Q: The target is the carrier domain of the non-reducing polyketide synthase pkiA from Emericella nidulans: KDLVSRVKAVVAEICAVKPSEIQDDSHLADAGVDSLMAMELARELEVAFKCTIALEALVEAETFHDLVQAVQSAL

The starting design is an 80-residue minibinder: MSEEEREAARGAFDILRYAVEFVDGALERGERRVEFPERAKRRLRRYLRILEDYARENDDEEARELIEKARALIRFLESQ

How does it sit?

A: All structures and outcomes here come from computational prediction, not measurement. On binder helix 1, Glu7, Asp14 and Ile15 gather around target Arg43, while Tyr18 and Phe22 cover target Met39. The following loop and helix 2 surround target Leu36 and reach its acidic neighbours Asp34 and Glu40.

Q: What does p.Gly11Val + p.Tyr18Phe do in the binder?

A: It is predicted to destabilize the complex. In helix 1, Gly11 grazes target Arg43, and Tyr18 hydrogen-bonds to target Glu46 through a hydroxyl that phenylalanine lacks. That loss may matter, but the candidate has no reliable pose and neither change is tested alone.

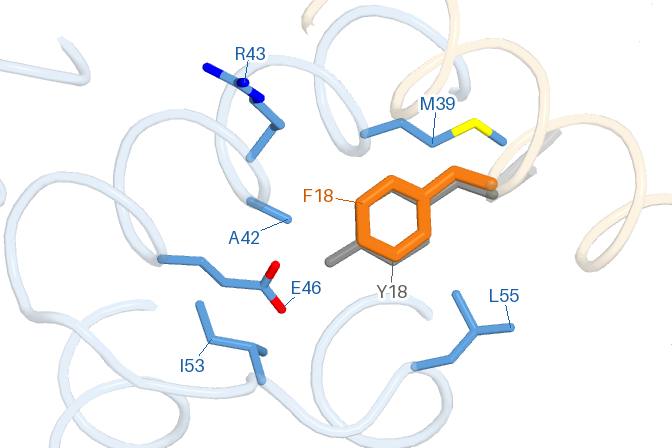
Binder p.Tyr18Phe near target Met39 and Glu46, with the old side chain gray, the new one orange and target residues blue. In every panel, a dashed line is a polar contact in that particular model; the description keeps to bonds found in a majority of the models.

Q: And p.Ile15Asp + p.Arg39Ile?

A: The predicted effect is strongly negative, leaving the binder's placement uncertain. Aspartate would put a negative charge where Ile15 rests against target Glu40, and isoleucine cannot keep the salt bridge from helix 2 to target Asp34. Either could hurt.

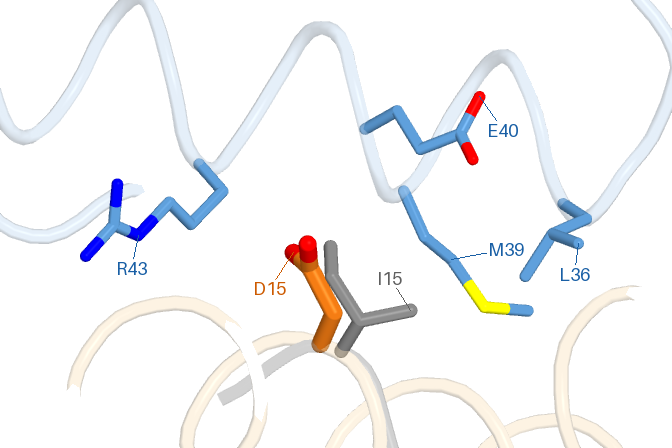
Binder p.Ile15Asp, overlaid on the parent pose, near target Glu40 and Arg43.

Q: What about p.Phe22Leu + p.Tyr47Leu?

A: This pair is predicted to destabilize the complex greatly. Binder Phe22 lies against target Ser35, Met39 and Val59, while binder Tyr47 hydrogen-bonds to target Glu40. No dependable pose emerges, but leucines would offer less surface and no hydroxyl.

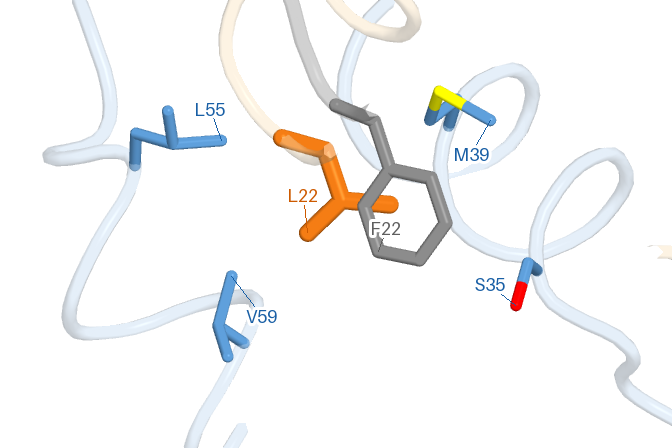
Binder p.Phe22Leu with target Ser35, Met39 and Val59.

Q: How does p.Tyr18His + p.Ala40His fare?

A: It has a large negative predicted effect and no clear docking. Histidine may replace Tyr18 poorly against the nonpolar target Met39, Ala42 and Leu55, or fit awkwardly where Ala40, in helix 2, meets target Leu36.

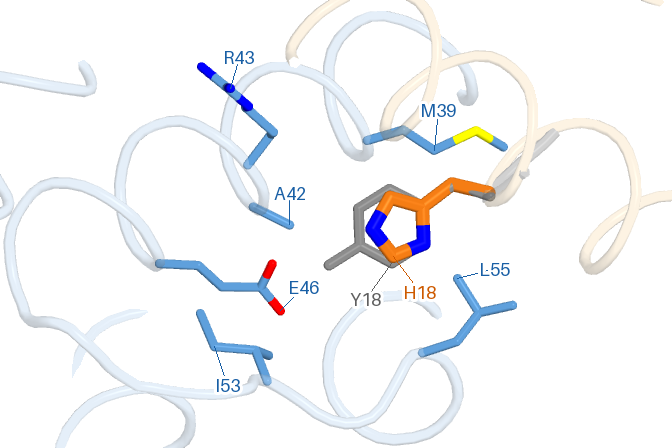
Binder p.Tyr18His, overlaid on the parent pose, near target Met39, Ala42 and Leu55.

Q: And p.Glu7Asp + p.Arg10Glu?

A: The predicted effect is neutral, so the parent sequence stays. Binder Glu7 forms a salt bridge with target Arg43, while binder Arg10 holds a like charge near it. Both replacements only brush that arginine, so lost attraction and relieved repulsion may cancel.

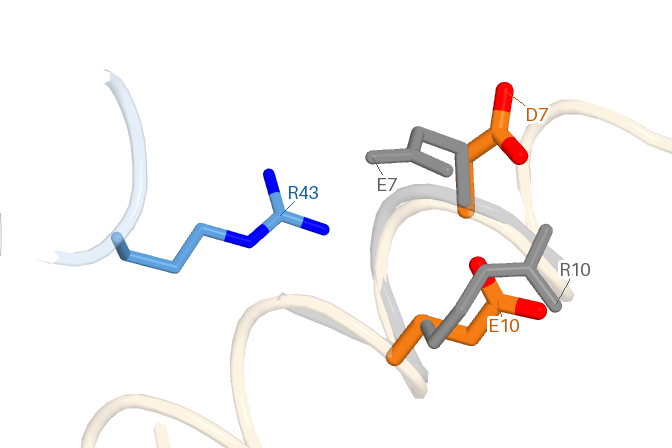
Binder p.Glu7Asp + p.Arg10Glu beside target Arg43.

Q: What happens with p.Ala19Met + p.Pro37Ile?

A: Strong destabilization is predicted. Ala19 in helix 1 hardly reaches target Met39, and Pro37 in the binder's loop rests on target Asp34. Methionine might crowd the interface, or losing proline might loosen the loop; there is no trustworthy pose to check.

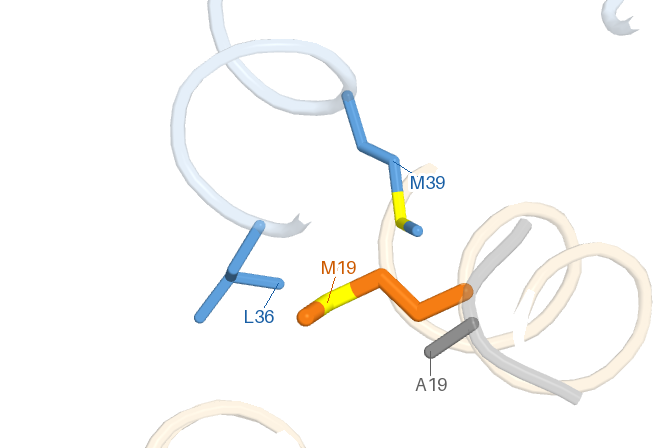
Binder p.Ala19Met, overlaid on the parent pose, near target Leu36 and Met39.

Q: And p.Phe22Glu alone?

A: It is predicted to destabilize the complex severely, with no settled pose. A carboxylate probably suits the greasy surface of target Met39 and Val59 far less than the ring does, since burying charge means stripping away water.

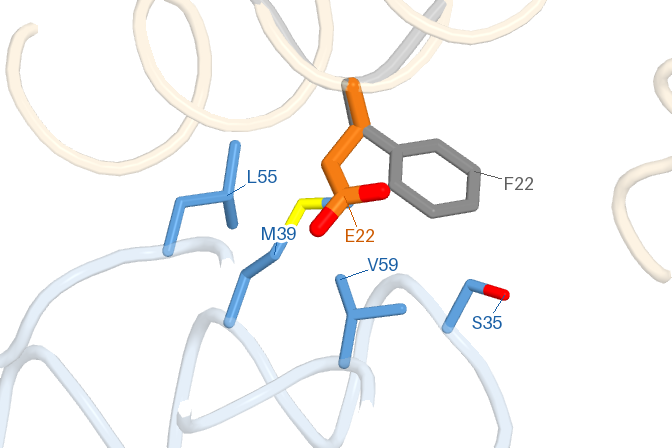
Binder p.Phe22Glu, overlaid on the parent pose, near target Met39 and Val59.

Q: What about p.Ala40Arg + p.Ile74Leu?

A: This candidate is predicted to stabilize the complex and becomes the parent sequence. Where Ala40 touches target Leu36, Arg40 forms a salt bridge with target Asp34. Position 74, in helix 3, has no lasting target contact either way, so the bridge is a plausible cause, though not isolated.

The binder also shifts. Its Tyr18 leaves target Ala42 and Glu46 to hydrogen-bond with target Ser35, its Glu7 loses the bridge to target Arg43, and its Glu4 gains one to target Lys50.

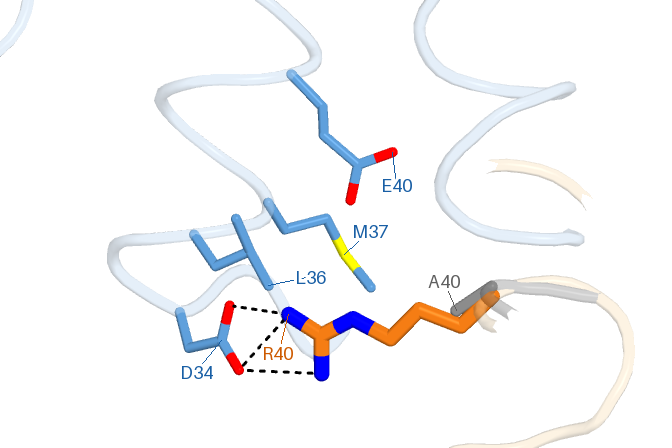
Binder p.Ala40Arg near target Asp34 and Leu36, with the old binder overlaid on the new pose.

Q: How does p.Arg10Val + p.Gly11Gln do?

A: Its predicted effect is strongly negative. Binder position 10 makes no persistent contact before or after, and Gln11 merely skims target Arg43 and Val47, which explains little. Elsewhere, binder Glu4 loses target Lys50, and binder Tyr47 leaves target Glu40.

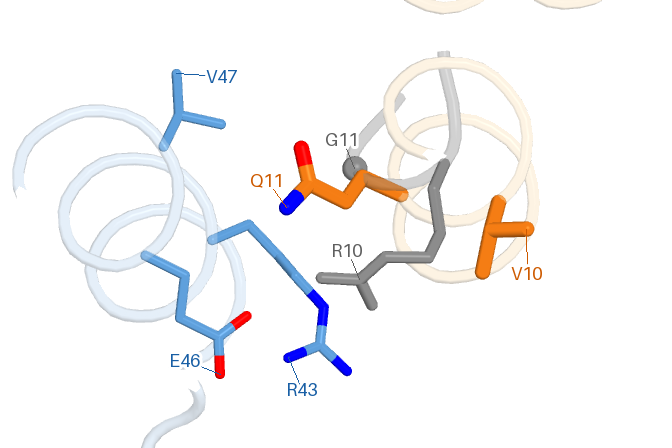
Binder p.Arg10Val + p.Gly11Gln near target Arg43 and Val47.

Q: And p.Gly11Val + p.Glu62Ala?

A: The predicted effect is positive, and both changes are kept. Val11 nestles against target Arg43, which glycine scarcely reaches; position 62, in helix 3, stays without steady contact. The new packing may outweigh losing the binder's Glu4 bridge, Asp14 packing and Tyr47 hydrogen bond. Valine's earlier setback could therefore reflect the accompanying p.Tyr18Phe or the earlier pose.

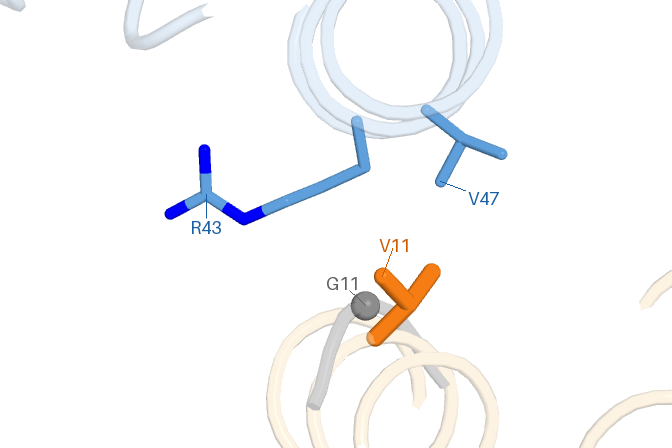
Binder p.Gly11Val with target Arg43 and Val47.

Q: What does p.Phe22Leu + p.Arg39Met do?

A: It is predicted to destabilize the complex sharply. Binder Phe22 now covers target Asp34 and Leu36, whereas leucine only grazes target Ser35 and Leu36. Binder Arg39 bonds to target Glu13 and touches target Ala16, whereas methionine holds nothing steadily. Both losses may contribute.

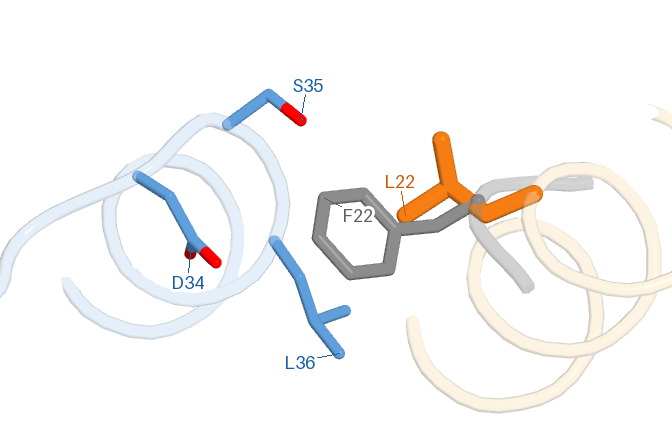
Binder p.Phe22Leu with target Asp34, Ser35 and Leu36.

Q: And p.Phe22Asp?

A: A large negative effect is predicted. Aspartate gives up the ring's contacts, and binder Arg40 slips from target Met37 to Leu36. A short acid seems ill suited beside the target's acidic Asp34 and nonpolar Leu36. As with glutamate, this suggests a need for hydrophobic bulk.

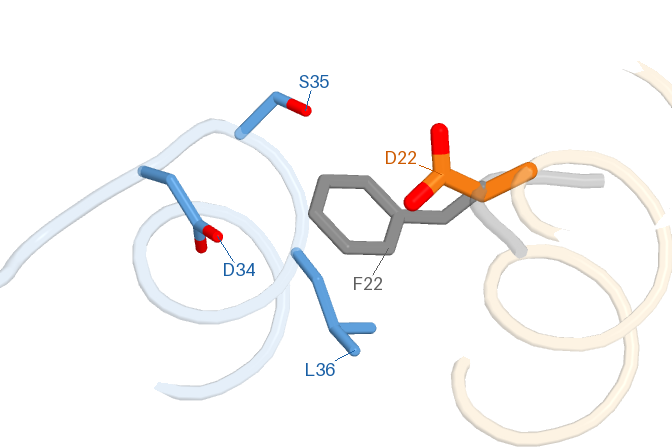
Binder p.Phe22Asp with target Asp34, Ser35 and Leu36.

Q: What about p.Arg39Tyr?

A: It is predicted to stabilize the complex and joins the parent sequence. Arginine's bonds to target Glu13 go, but tyrosine hydrogen-bonds to the backbone of target Cys15 and lies across target Cys15, Ala16 and Met37. A ring with a polar tip seems to suit this largely nonpolar patch. Binder Arg40 also gains a bridge to target Glu40, and binder Asp14 regains packing against target Arg43.

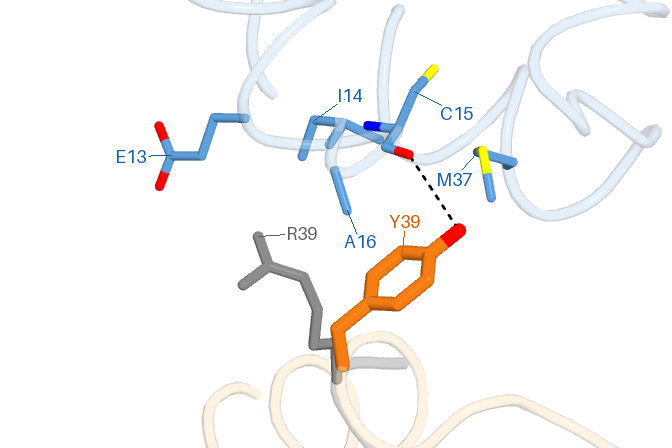
Binder p.Arg39Tyr with target Glu13, Cys15, Ala16 and Met37.

Q: How does p.Glu7Leu + p.Arg40Gly fare?

A: The predicted effect is heavily negative, without a credible pose. Binder Glu7 only brushes target Val47, but binder Arg40 bridges target Asp34 and Glu40 and leans on target Met37. Glycine forfeits all that and may weaken helix 2, making it the likelier culprit.

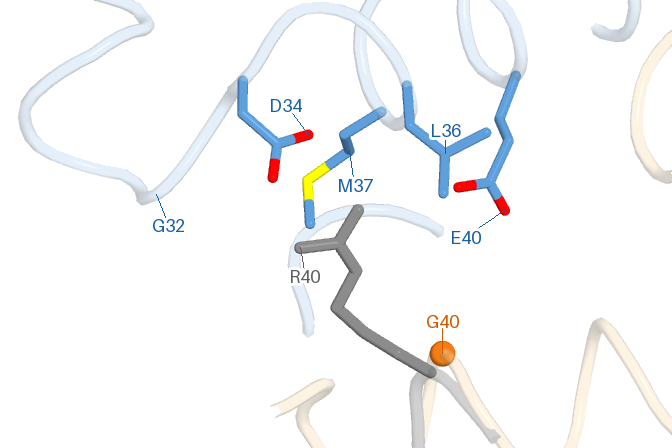
Binder p.Arg40Gly, overlaid on the parent pose, near target Asp34, Met37 and Glu40.

Q: And p.Arg40Glu + p.Arg46Glu?

A: Together they are predicted to destabilize the complex greatly. Binder Glu40 hydrogen-bonds to the backbone of target Leu36 but sits beside the like-charged target Asp34, and binder position 46 loses its bridge to target Glu44. The pose moves, taking binder Tyr18 off target Ser35 and Leu36. Acids on helix 2 probably clash with this acidic face.

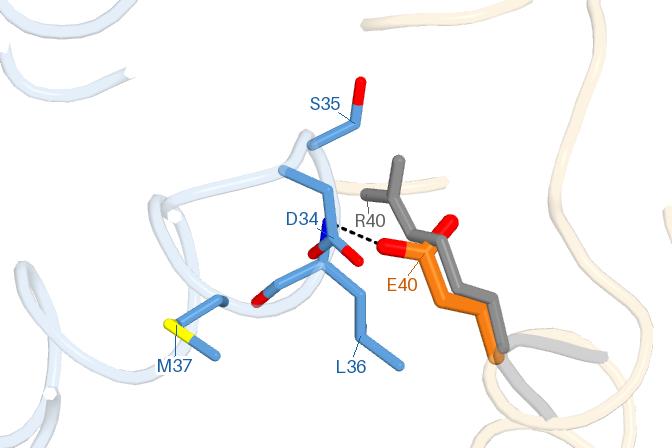
Binder p.Arg40Glu near target Asp34 and Leu36, with the old binder overlaid on the new pose.

Q: What happens with p.Tyr39Arg + p.Arg46Tyr?

A: Its predicted effect is strongly negative. Of tyrosine's contacts, binder Arg39 keeps only target Ala16, while binder Tyr46 offers nothing in place of the bridge to target Glu44. Undoing a favorable change probably explains part of the drop.

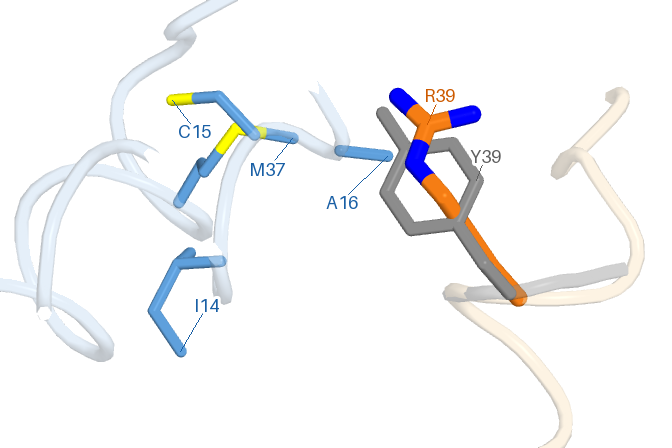
Binder p.Tyr39Arg with target Cys15, Ala16 and Met37.

Q: Which design comes out best?

A: The one carrying p.Gly11Val + p.Arg39Tyr + p.Ala40Arg + p.Glu62Ala + p.Ile74Leu, with a confidently modelled interface and a large positive predicted effect over the start: MSEEEREAARVAFDILRYAVEFVDGALERGERRVEFPEYRKRRLRRYLRILEDYARENDDEAARELIEKARALLRFLESQ

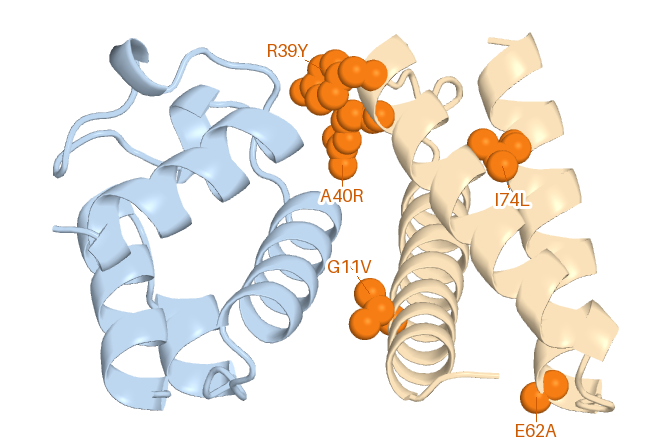
The final complex, with the target pale blue, the binder pale orange and side chains differing from the start as orange spheres.

Q: What does this target want from a binder?

A: The predictions favor a hydrophobic cover for target Leu36, built from binder Tyr18, Ala19, Phe22 and Phe36, with Tyr18 also hydrogen-bonding to target Ser35. Around target Arg43, they favor the binder's nonpolar Val11 and Ile15 and acidic Asp14.

On helix 2, they favor Tyr39 against target Cys15, Ala16 and Met37, and arginines at binder positions 40, 43 and 46 facing target Asp34, Glu40 and Glu44, with binder Tyr47 hydrogen-bonding to that last glutamate.

They most clearly disfavor acids at binder position 22. Paired changes also suggest avoiding an acid at binder position 15, a smaller side chain at 22, and loss of positive charge at 40 and 46.